Scientist: The target is a YopX protein domain-containing protein: MSIINKIWKTEEKKLPCTNCIVFGNDNVIILDFVTYYESNTKKSSAEISPLCDTTISSILKYNPCENWVWVDIWNELIADGKQKFVCGEGSYGNEGFVACEDLEGNLIWGMFFDQTNPIAELKIIDNILIGITEHRESQIEINLKDITDIKFIIYDRD

The starting design is an 83-residue minibinder: MLERAMRRLDRHEKELERIIESGELSAEEVEALLDRRMNKLIEGNASDIRSEEDFQAWLRFRAEILSRLARLKGYLRRVRASR

How does it sit?

Colleague: All structures and binding changes here are computed, not measured. On binder helix 1, R4, R8 and R11 form salt bridges with target carboxylates, while H12 rests against target W70 and Y92. On helix 2, R37, K40 and L41 gather around that same Y92.

Scientist: How would you classify R11Y/R36Y: enhancing, neutral or detrimental?

Colleague: Strongly detrimental to predicted affinity. Binder Y11 still touches target W70 but loses arginine's salt bridges to target E12 and D72, while Y36 gives up the bridge to target E66. Losing these charge pairs probably hurts.

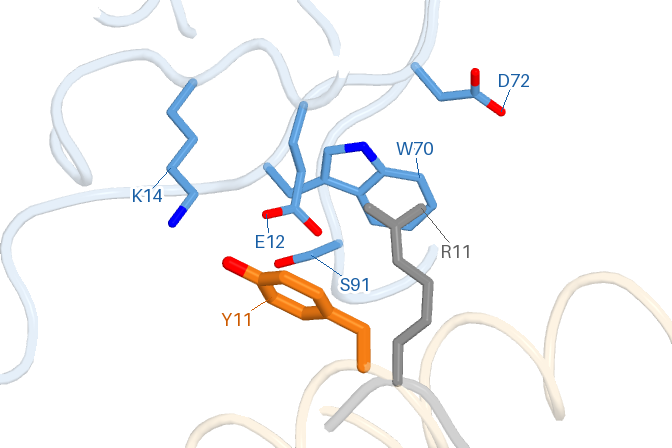
R11Y, old side chain gray and new orange, with target residues including E12, W70 and D72 in blue. Here and below, any dashes link polar atoms that lie close in one sampled model; some don't hold up in repeat predictions, and the text doesn't count them.

Scientist: Would R36Y/D48S raise or lower binding relative to the start?

Colleague: Raise it, the predictions say, making this the current lead. On helix 2, serine gives up a hydrogen bond to target H135 but removes a negative charge beside target E134, plausibly easing repulsion. Binder Y36 only grazes target Y92, while binder K40 and R50 gain bridges to target E95 and E137. Since both trials share R36Y, R11Y looks like the earlier problem.

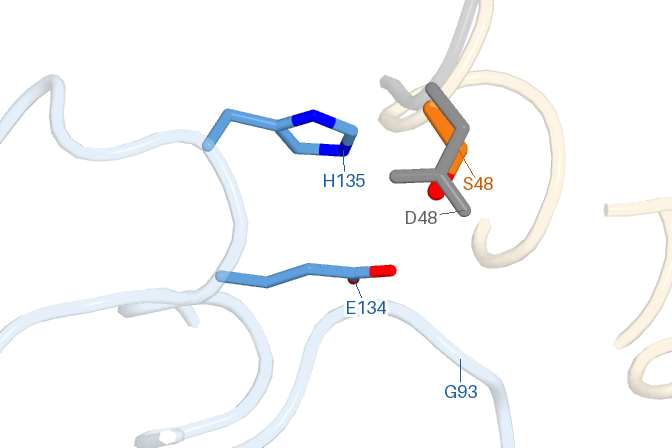
D48S beside target G93, E134 and H135.

Scientist: What is the impact of H12E/S48Q?

Colleague: Predicted binding strength decreases sharply. Binder Q48 gains hydrogen bonds to target G93, N117 and H135, but position 12 loses target W70 and its bond to the S91 backbone. A carboxylate may suit this acidic surface poorly.

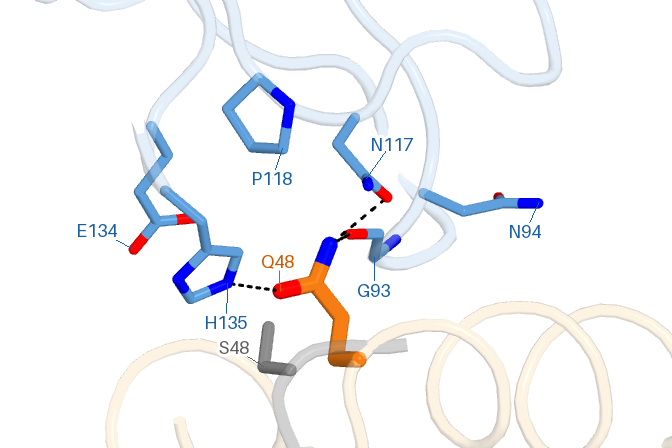
S48Q with target residues including G93, N117 and H135.

Scientist: How does K40I/S47N classify?

Colleague: As detrimental to modelled affinity. On helix 2, isoleucine keeps the packing against target Y92 but cannot pair with E95. Binder N47 touches target N94, replacing serine's hydrogen bond to target N117. Either polar loss could matter.

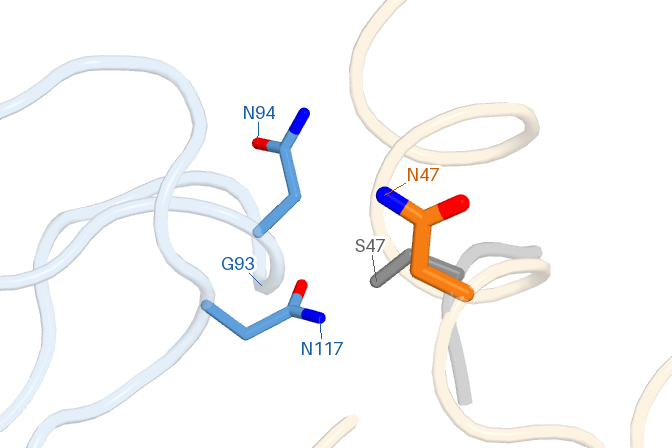
S47N near target G93, N94 and N117.

Scientist: Would R8I/G44Q raise or lower binding?

Colleague: It is expected to lower it greatly. Binder I8 loses the bridge to target E89. Q44, on helix 2, adds contacts with target Y92 and N94, yet binder K40 and S47 lose their polar partners, perhaps because a side chain crowds the space glycine leaves.

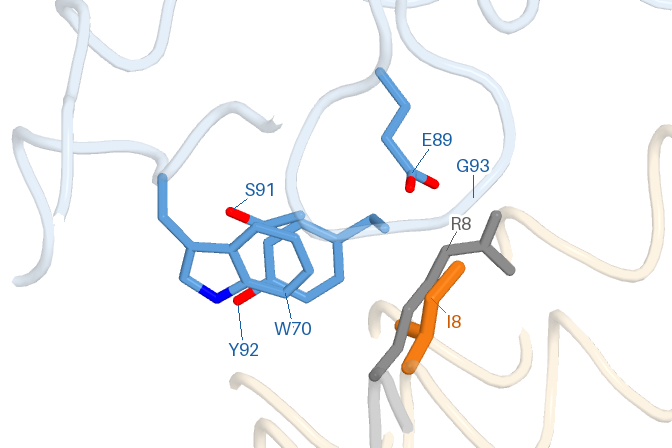
R8I with target residues including W70, E89 and G93.

Scientist: What does R11I/Y36E do?

Colleague: Computed binding strength falls steeply. No reliable bound arrangement emerges, so the new contacts are unknown. Isoleucine cannot reproduce binder R11's bridges to target E12 and D72, and glutamate adds negative charge facing an acidic target.

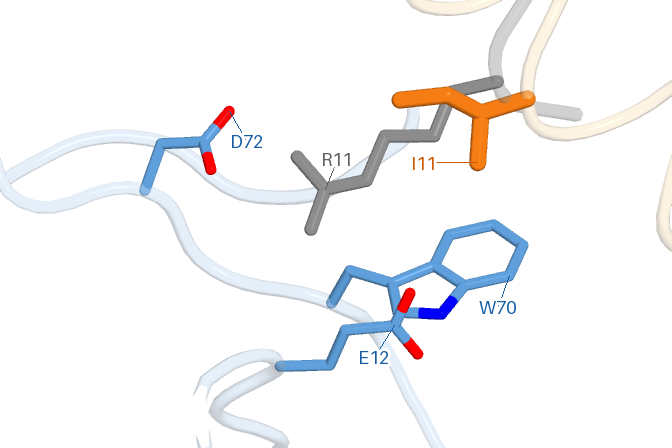
R11I with target E12, W70 and D72.

Scientist: Is R11K/H12F enhancing, neutral or detrimental?

Colleague: Highly detrimental, as predicted. Lysine keeps target E12 and W70 but misses D72. Phenylalanine keeps the aromatic packing but cannot hydrogen-bond to target S91. Charge and a ring alone seem insufficient without suitable hydrogen-bonding geometry.

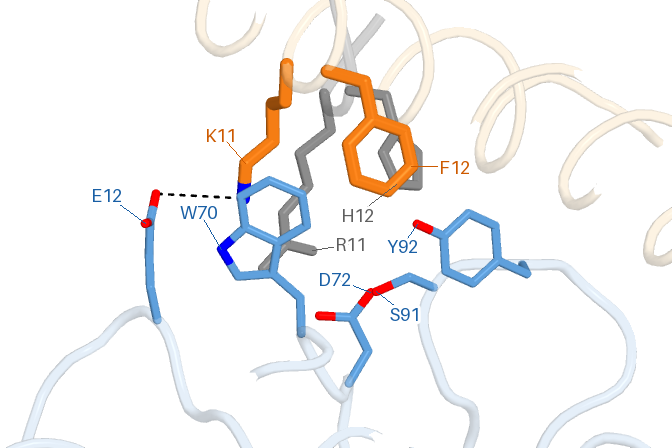
R11K/H12F with target E12, W70, D72, S91 and Y92.

Scientist: Against the current lead, which way would L34I/L66F move binding?

Colleague: Up, by prediction, and both mutations carry forward. Neither binder position, on helices 2 and 3 respectively, touches the target consistently before or after. Altered packing within the binder is possible, but the contacts don't explain the gain.

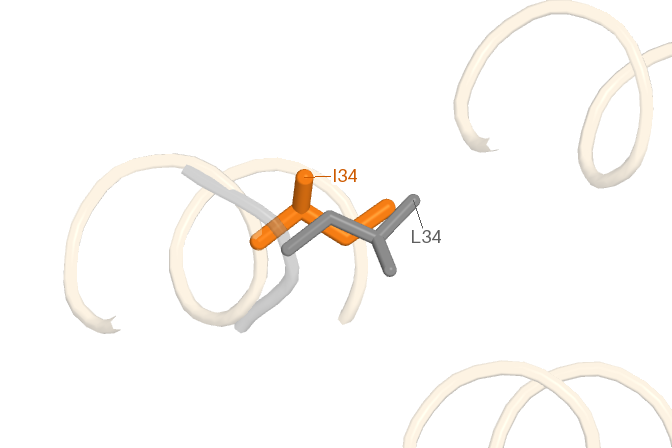
L34I, with no target residue near enough to draw.

Scientist: What is the impact of E15Q/R37A?

Colleague: Predicted binding weakens greatly. Q15, on binder helix 1, settles against target W70, but alanine at 37 loses the bridge to target E66 and most contact with Y92. Arginine probably serves through both its charge and its length.

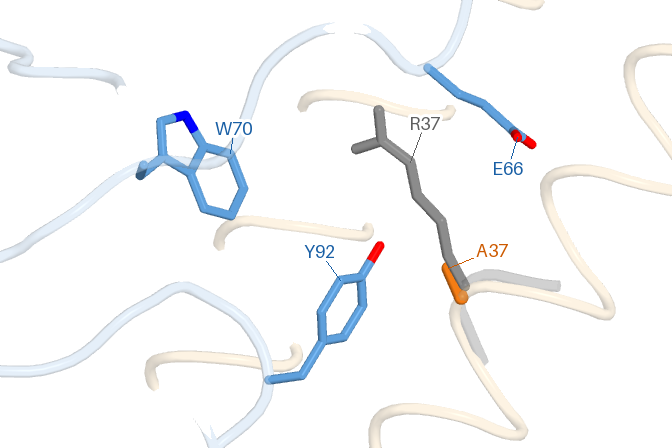
R37A beside target E66, W70 and Y92.

Scientist: How would you classify F55Y/A63E?

Colleague: As enhancing computed affinity, so both join the current lead. These mutations make binder helix 3 more polar, but neither site has lasting target contact in either design, leaving the improvement unexplained.

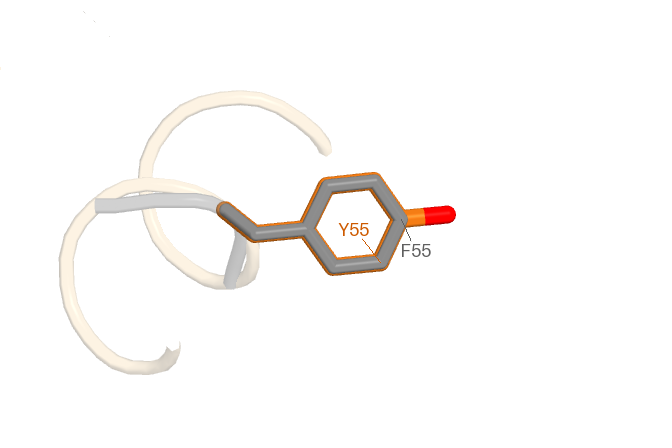
F55Y, with no target residue within drawing range.

Scientist: Would R37F/K40A raise or lower binding?

Colleague: Lower it substantially, in the predictions, with no dependable placement of the binder. The original side chains flank target Y92 and pair with target E66 and E95. Neither replacement can supply those charges.

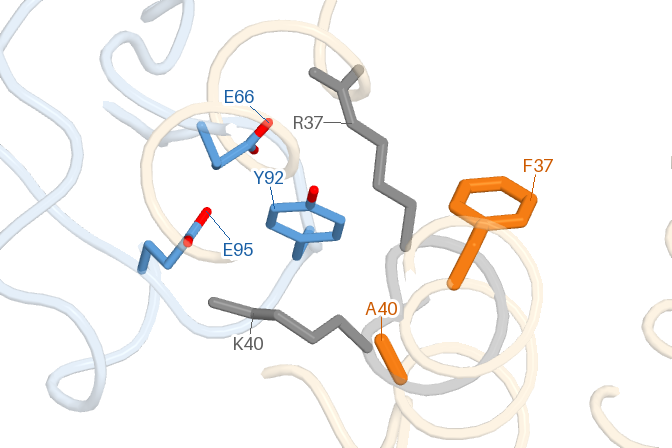
R37F/K40A laid onto the earlier design's pose, with target E66, Y92 and E95.

Scientist: How does H12N/S47L affect binding strength?

Colleague: A large decrease is predicted. Asparagine preserves the bond to target S91's backbone but loses the packing on W70 and Y92, suggesting that histidine's ring matters too. However, binder L47 also trades a hydrogen bond to target N117 for contact with N94, so the cause isn't isolated.

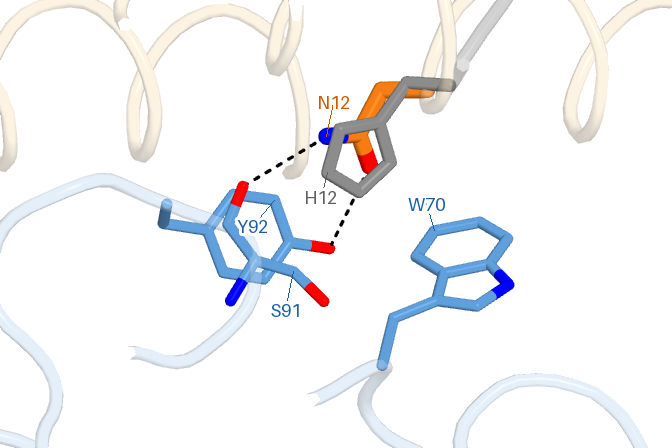
H12N beside target W70, S91 and Y92.

Scientist: Is H12L/R37W enhancing, neutral or detrimental?

Colleague: Very detrimental to modelled affinity. Leucine retains target Y92 but loses W70 and the S91 hydrogen bond. Tryptophan merely brushes target C65 and Y92, with no bridge to E66. Hydrophobic bulk appears a poor substitute here.

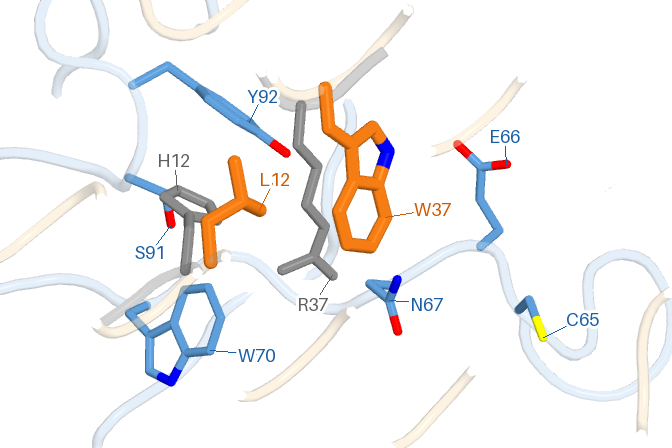
H12L/R37W with target residues including E66, W70, S91 and Y92.

Scientist: Which way would R8E/Y36Q move binding?

Colleague: Far down, according to the predictions. Binder position 8 now sets a negative charge beside target E89, probably turning attraction into repulsion. Glutamine also loses the packing against target E66 that Y36 makes in the current lead.

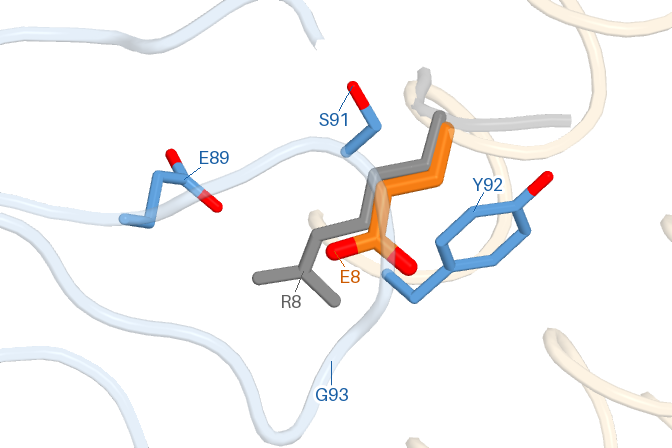
R8E near target E89, S91, Y92 and G93.

Scientist: What is the impact of R8I/L33A?

Colleague: Expected binding strength drops heavily. Isoleucine loses the bridge to target E89 and the packing on Y92 and G93, while alanine on helix 2 scarcely reaches target E66. Binder R4 picks up E89, apparently without compensating.

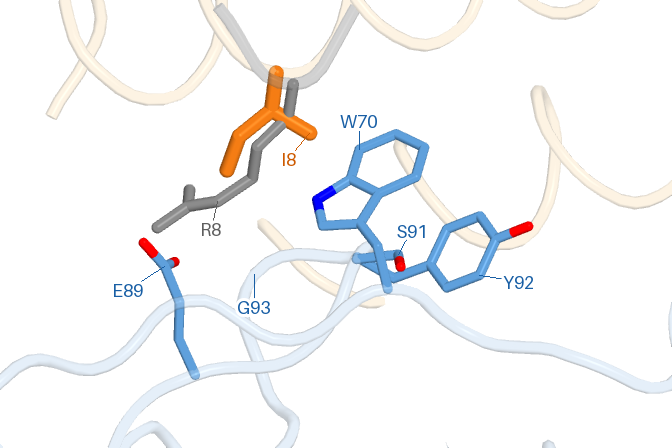
R8I with target residues including E89, Y92 and G93.

Scientist: Which design is best overall?

Colleague: The one carrying L34I/R36Y/D48S/F55Y/A63E/L66F, predicted to bind far better than the start, with a confidently modelled interface: MLERAMRRLDRHEKELERIIESGELSAEEVEALIDYRMNKLIEGNASSIRSEEDYQAWLRFREEIFSRLARLKGYLRRVRASR

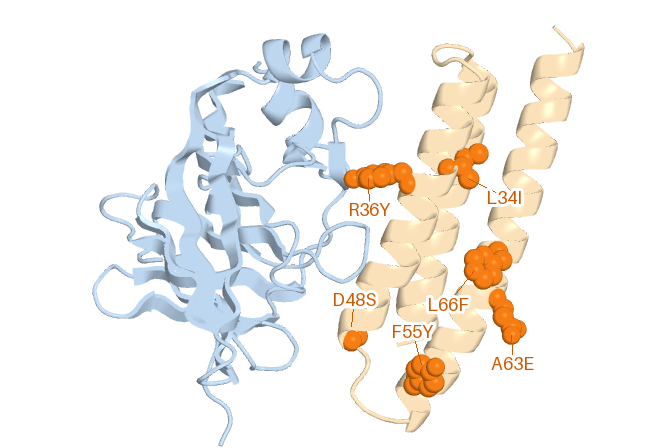
The final complex, target pale blue and binder pale orange, with side chains changed from the start as orange spheres.

Scientist: So what does this target want from a binder?

Colleague: The predictions favor long, positive side chains that pair with its carboxylates while lying against its aromatic rings. Binder R4, R8, R11, R37 and K40 reach target E134, E89, D72, E66 and E95, respectively. Histidine suits binder position 12, offering both a ring and a hydrogen bond. Binder L41 and N45 hold target Y92, and S47 bonds to target N117.

They also favor small, neutral S48 together with Y36, plus the pairs I34/F66 and Y55/E63 away from the interface. They argue against placing acids beside target E89 or E134, or swapping the binder's central charged and hydrogen-bonding residues for hydrophobic ones. Because the mutations come in pairs, each single-position preference remains an inference.